Researcher: The target is bacterial ribose-5-phosphate isomerase B: MKIAIGNDHAGTDYKLAIVGLLKSMSIEITNYGTDTIDSVDYADFVHPVATDVHNDDVDFGIIICGSGNGASMTANKHQKVRCALCWTKEIVQLSREHNDANILSIPARFVSLPQALEMVKTFLDTPFEGGRHERRIEKIPCS

The starting design is a nanobody: DVQLVESGGGLVQPGGSLRLSCAASESITRFVIMAWYRQGPGEQRELVAVIRRSGRIRYADSVKGRFTISRDNAKNMVYLLMSNLRPEDTAVYYCNRGPLPPWGQGTQVTVSS

This is the structural model for those sequences.
């Protein structure tokens, strides 16, 4: 399994912990940063993740920012991306089961680090339900 | 819950071939990937081959050119054709939808002269 990960300065500590978790599962990681707490523009670190997911170069993407809204909007500009902003395990499960989400957006200021780690595990473990949901998600991209 | 059952392992001489099978209890198109992993004696479990839902395939460098992953979506089957087997390929082979539990019992492949 191969995962692209990116964050702004609000997500650096969360991203580092998530990278540790993924490495413990022998998952190959492309880390686009940022790796410091210096203020950055979220789009510069989200677009590379979304590009990799769009091009089918990675299996999933993970993006971590403060509220997650700007990061999620940025990721969802890419036609093959289905980015889900999630703040509970249950929303993560549904984003996979119903929406075939391929990028998890984590709002670091609104979830604890243990919750974020549980959400990552849930995201990776939860299959797409298929069926009627397949037809619906095919309508998400603009022509 | 999806159940994955591995089969087709056995004892084989170096340079031999085996085909492993993985039977899934549900549609395998529900998963972003299907993969083969292996674990040798005293070793960590390692990725061998991946097939994505899109059909894109990746191999570990150690097996590239010798192993072939394939699938039959209609039968919910994943296969690993192993050719030119070496003693270092001796392991329990696992099929899974990712690197996370649960793991099946696996199928033992032993390559011995």

Numbering runs sequentially along each chain, not by an antibody scheme. How does the binder sit?

Modeller: All structures and binding effects here come from computation, not measurement. The binder's CDR1 lies against target Met1, Asp59, Phe60 and the loop around Pro127. Its arginine-rich CDR2 faces the acidic loop carrying Asp56, Asp57 and Asp59. Its CDR3 meets Met1, Ile27 and the helical residues Met25, Leu124 and Asp125.

Researcher: Binder Pro101 in CDR3 only grazes target Asp125. Does Pro101 to Trp bind more tightly or more loosely than the start?

Modeller: Neither; it is predicted to bind about as well, so Pro101 stays. Tryptophan also just grazes Asp125, apparently finding little use for its large ring.

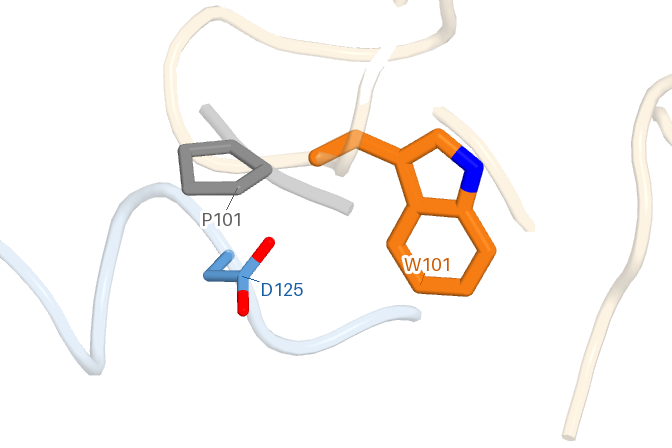
Pro101 to Trp beside target Asp125, with the old side chain gray, the new one orange and target residues blue. Here and below, any dashes link polar atoms that lie close in one sampled model; only those that persist from model to model count as bonds in the text.

Researcher: Binder Arg58 in CDR2 brushes target Met1 and Lys2. Is binding better after Arg58 to His?

Modeller: Not better; the prediction is about unchanged, and Arg58 stays. Histidine makes no lasting contact, suggesting that those light touches contribute little.

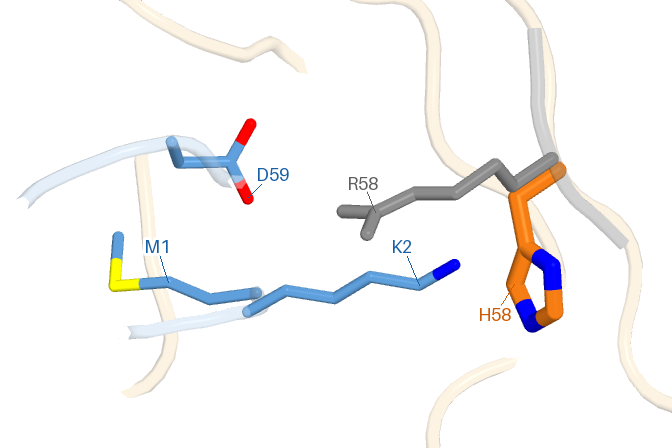
Arg58 to His near target Met1, Lys2 and Asp59.

Researcher: Binder Phe31 in CDR1 rests on target Pro127. Phe31 to Leu binds about as well as the best design so far: true or false?

Modeller: False; it is predicted to bind far worse and is dropped. The variant cannot be placed reliably, so its contacts are unknown. Aromatic rings stack well against proline, and leucine may be unable to replace that flat face.

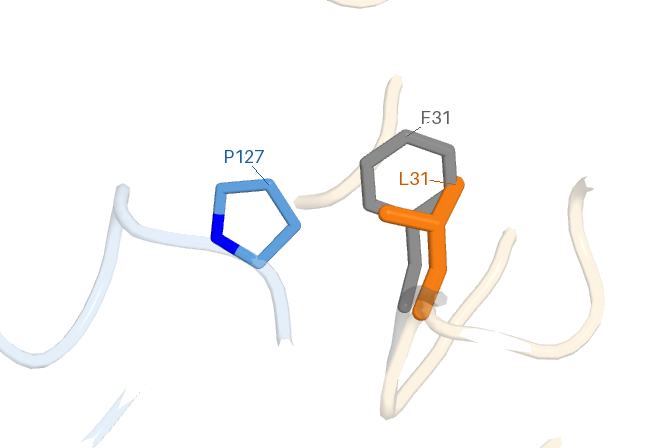
Phe31 to Leu beside target Pro127.

Researcher: Back at binder Pro101, with its light touch on target Asp125, does Pro101 to Ala enhance affinity?

Modeller: Yes, predicted affinity is enhanced, making this the best design so far. Alanine still only grazes Asp125, and binder Arg97 loses its packing against that residue, so the contacts don't explain the gain.

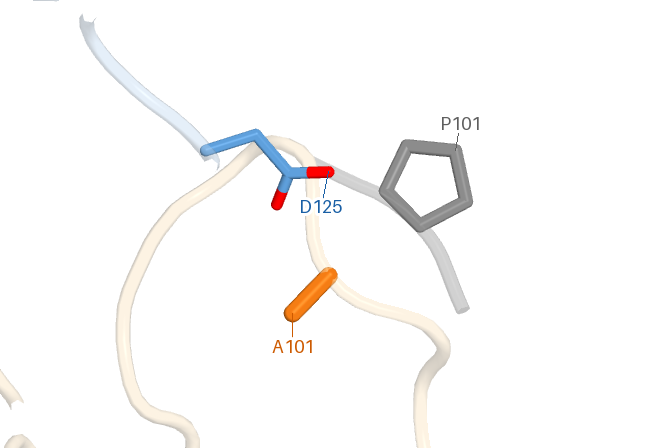
Pro101 to Ala beside target Asp125.

Researcher: With Ala101 in place, binder Leu100 in CDR3 nestles against target Met25, Lys121 and Asp125. Is Leu100 to Glu better, worse or the same?

Modeller: Far worse in the prediction, so Leu100 stays. No dependable binding arrangement emerges. Glutamate probably suffers from bringing a negative charge against nonpolar Met25 and acidic Asp125, even with Lys121 nearby.

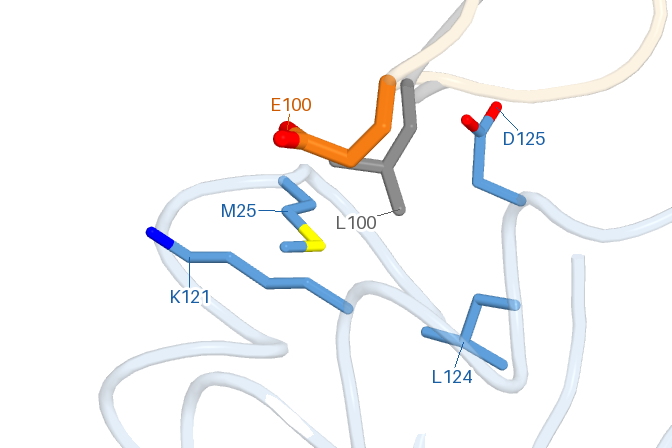
Leu100 to Glu among target Met25, Lys121, Leu124 and Asp125.

Researcher: Binder Arg30 in CDR1 lies against target Pro127 and Phe128 and hydrogen-bonds to the Phe128 backbone. Does binding survive Arg30 to Trp intact?

Modeller: Yes, and it is predicted to improve, so Trp30 joins Ala101 in the best design so far. The hydrogen bonds go, but tryptophan spreads over target Phe128, Gly130 and Glu134. Glycine leaves the backbone exposed, which plausibly suits a broad, flat ring.

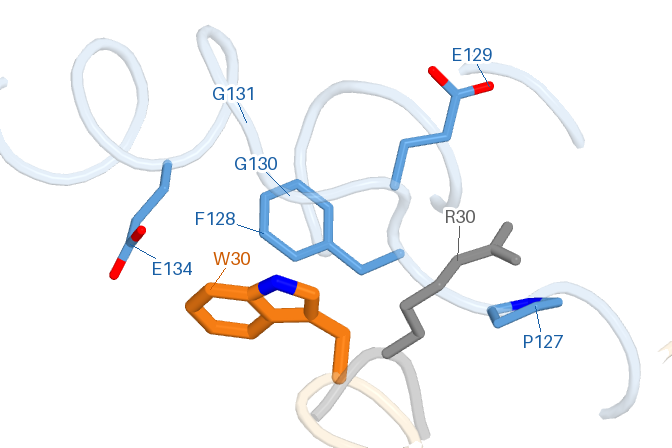
Arg30 to Trp beside target Pro127, Phe128, Gly130 and Glu134.

Researcher: Binder Arg56 in CDR2 touches target Asp56, hydrogen-bonds to the backbone of Asn55 and Asp56, and forms a salt bridge with Asp57. Does Arg56 to Pro bind more tightly or more loosely?

Modeller: More loosely, by prediction, and Arg56 stays. Proline merely brushes target Asp56. It has neither a charge nor a hydrogen-bond donor to offer this acidic loop, which likely accounts for the loss.

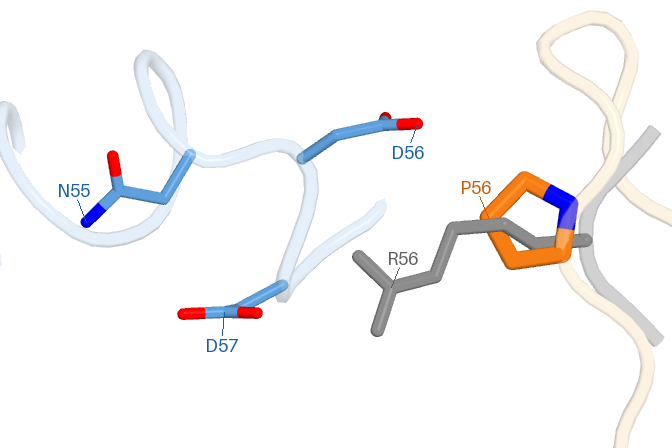
Arg56 to Pro facing target Asn55, Asp56 and Asp57.

Researcher: Binder Leu100 still sits against target Met25, Lys121 and Asp125. Is binding better after Leu100 to Phe?

Modeller: No, it is predicted to be worse, and the swap is dropped. Phenylalanine keeps those neighbours and adds target Leu22, Ile27 and Leu124, yet touching more doesn't help. Together with the glutamate result, this suggests a site that prefers a nonpolar side chain of leucine's size and shape.

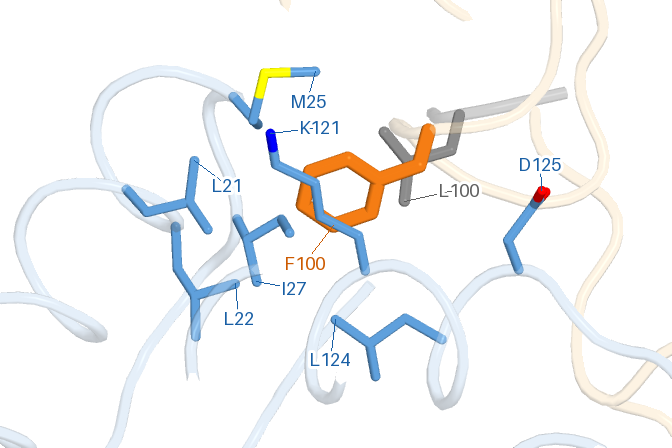
Leu100 to Phe among target Leu22, Met25, Ile27, Lys121, Leu124 and Asp125.

Researcher: Binder Val32 in CDR1 leans on target Phe60. Val32 to Arg binds about as well as the best design so far: true or false?

Modeller: False; modelled binding is worse, so Val32 stays. Arginine contacts target Asp59 and Phe60, hydrogen-bonds to the Asp59 backbone and forms a salt bridge with Asp56. Those contacts look favorable and don't explain the loss, though accommodating its bulky charged end may carry a cost.

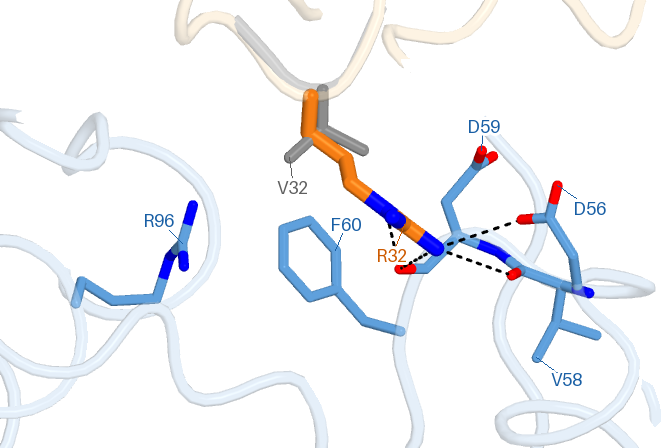
Val32 to Arg near target Asp56, Asp59 and Phe60.

Researcher: At that same contact with target Phe60, does binder Val32 to Lys enhance affinity?

Modeller: No, predicted affinity is comparable, and valine is kept. Lysine lies along target Asp59 and Phe60 and hydrogen-bonds to the Asp59 backbone, while binder Arg52 loses its bond to the target Val58 backbone. Gains and losses may cancel, and positive charge alone seems not to be arginine's problem here.

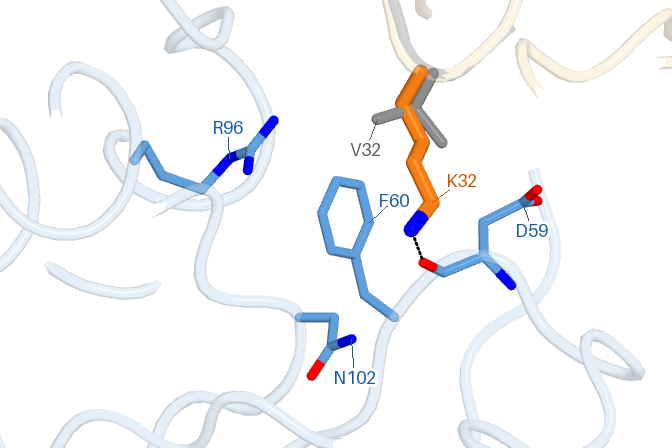
Val32 to Lys near target Asp59 and Phe60.

Researcher: Binder Arg58 now skims target Met1, Lys2 and Glu28. With Trp30 and Ala101 present, is Arg58 to His better, worse or the same?

Modeller: About the same in the prediction, so Arg58 remains. Histidine again has no steady partner. Binder Arg52 lets go of target Asp56 while binder Arg56 gains a salt bridge to it, so one arginine may cover for the other.

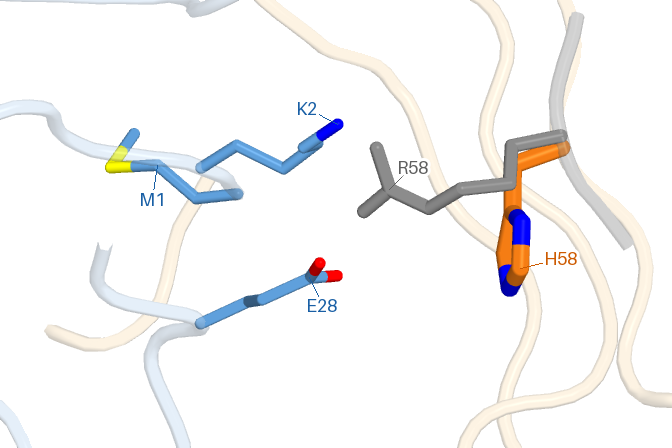
Arg58 to His near target Met1, Lys2 and Glu28.

Researcher: Binder Ile33 in CDR1 presses against target Met1. Does binding survive Ile33 to Lys intact?

Modeller: No, it is predicted to weaken greatly, and Ile33 stays. Lysine still touches Met1 and adds a salt bridge to target Asp59. That pairing probably cannot repay the cost of putting a charge where a branched, nonpolar side chain met the methionine.

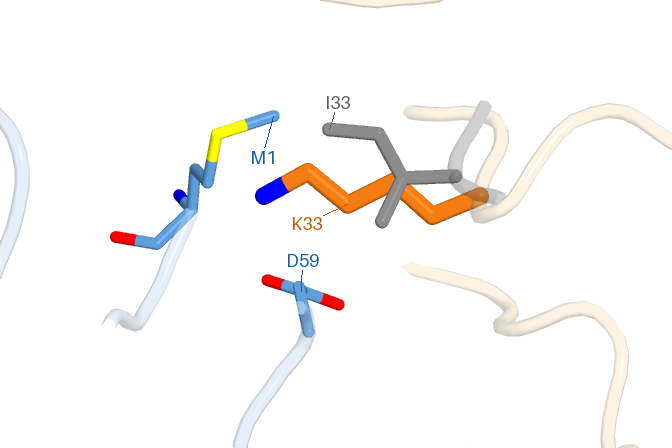
Ile33 to Lys beside target Met1 and Asp59.

Researcher: Binder Trp30 covers target Phe128, Gly130 and Glu134. Does Trp30 to Val bind more tightly or more loosely?

Modeller: More loosely, according to the prediction, so Trp30 is kept. Valine reaches only Phe128. Being nonpolar seems insufficient here; tryptophan's advantage likely comes from the breadth of its ring.

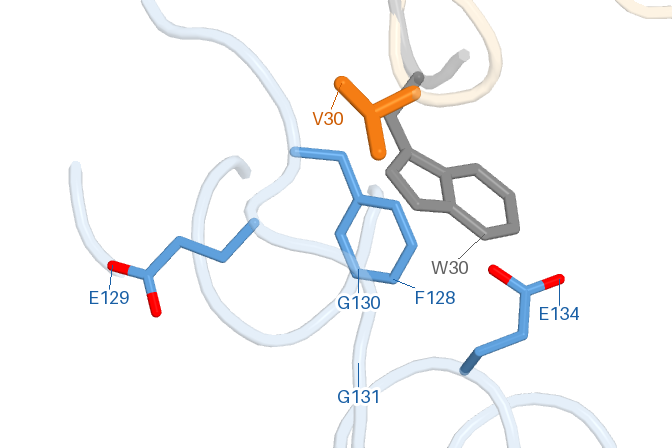
Trp30 to Val beside target Phe128, Gly130 and Glu134.

Researcher: Binder Arg58 retains its faint contact with target Met1, Lys2 and Glu28. Is binding better after Arg58 to Tyr?

Modeller: Not better; computed binding is about unchanged, and the swap is not kept. Like histidine, tyrosine finds no stable contact, and the salt bridge to target Asp56 passes from binder Arg52 to binder Arg56. Position 58 appears peripheral.

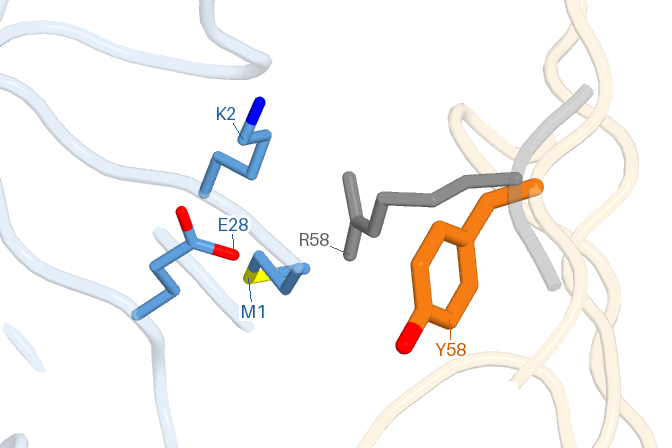
Arg58 to Tyr near target Met1, Lys2 and Glu28.

Researcher: Binder Arg52 in CDR2 lies against target Asp56 and Asp59, forms salt bridges with both, and hydrogen-bonds to the backbone of Asp56 and Val58. Arg52 to Lys binds about equally: true or false?

Modeller: False; it is predicted to bind better and becomes the best design so far. Lysine preserves the salt bridges and backbone bonds, giving up only the packing against Asp59. Its compact charged tip may fit the loop more easily, though the contacts alone don't establish why.

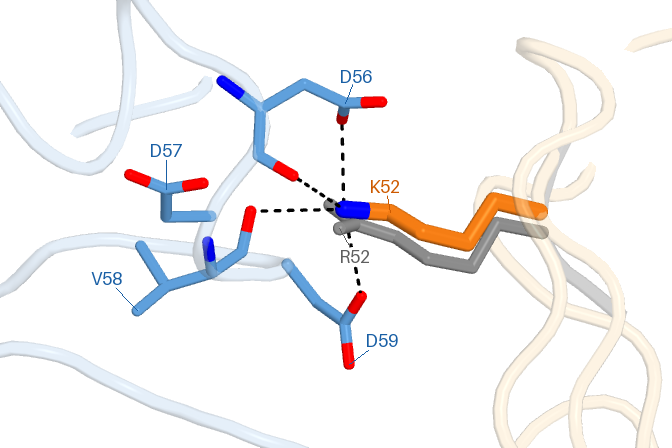
Arg52 to Lys facing target Asp56, Asp57, Val58 and Asp59.

Researcher: With Lys52 carried forward, binder Val32 still rests on target Phe60. Does Val32 to Leu enhance affinity?

Modeller: No, predicted affinity is diminished, so Val32 stays. Leucine contacts both Asp59 and Phe60 on the target. Extra bulk may fit poorly here, with slender, flexible lysine adapting better than leucine or arginine.

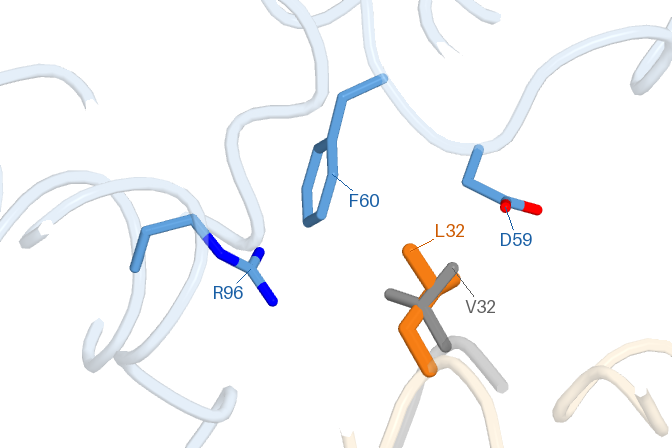
Val32 to Leu near target Asp59 and Phe60.

Researcher: Which design comes out best overall?

Modeller: The one combining Pro101 to Ala, Arg30 to Trp and Arg52 to Lys. It is predicted to bind far better than the start, with a confidently modelled interface: DVQLVESGGGLVQPGGSLRLSCAASESITWFVIMAWYRQGPGEQRELVAVIKRSGRIRYADSVKGRFTISRDNAKNMVYLLMSNLRPEDTAVYYCNRGPLAPWGQGTQVTVSS

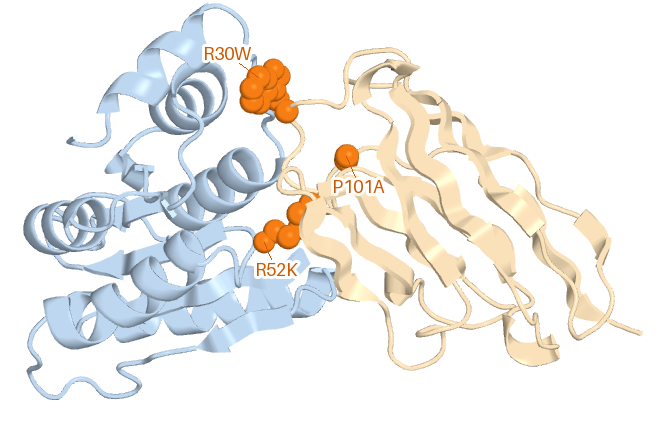
The final complex, with the target pale blue, the binder pale orange and side chains that differ from the start as orange spheres.

Researcher: What does this target want from a binder?

Modeller: The predictions favor aromatic rings against the target's loop from Pro127 onward: binder Phe31 on Pro127, and Trp30 across Phe128, Gly130 and the helical Glu134. They favor modest nonpolar side chains elsewhere, with binder Val32 on target Phe60, Ile33 on Met1 and Leu100 against Met25.

The target's acidic loop suits positive hydrogen-bond donors, particularly binder Lys52 and Arg56. Binder Arg53 and Arg97 pair with target Asp100 and Asp125, although neither is tested by a swap. Alanine is favored at binder position 101 for unclear reasons, while position 58 tolerates histidine or tyrosine.

In the binder, the predictions argue against losing the rings at 30 and 31, arginine or leucine at 32, lysine at 33, proline at 56, and glutamate or phenylalanine at 100. An added salt bridge or a wider contact does not by itself improve predicted binding.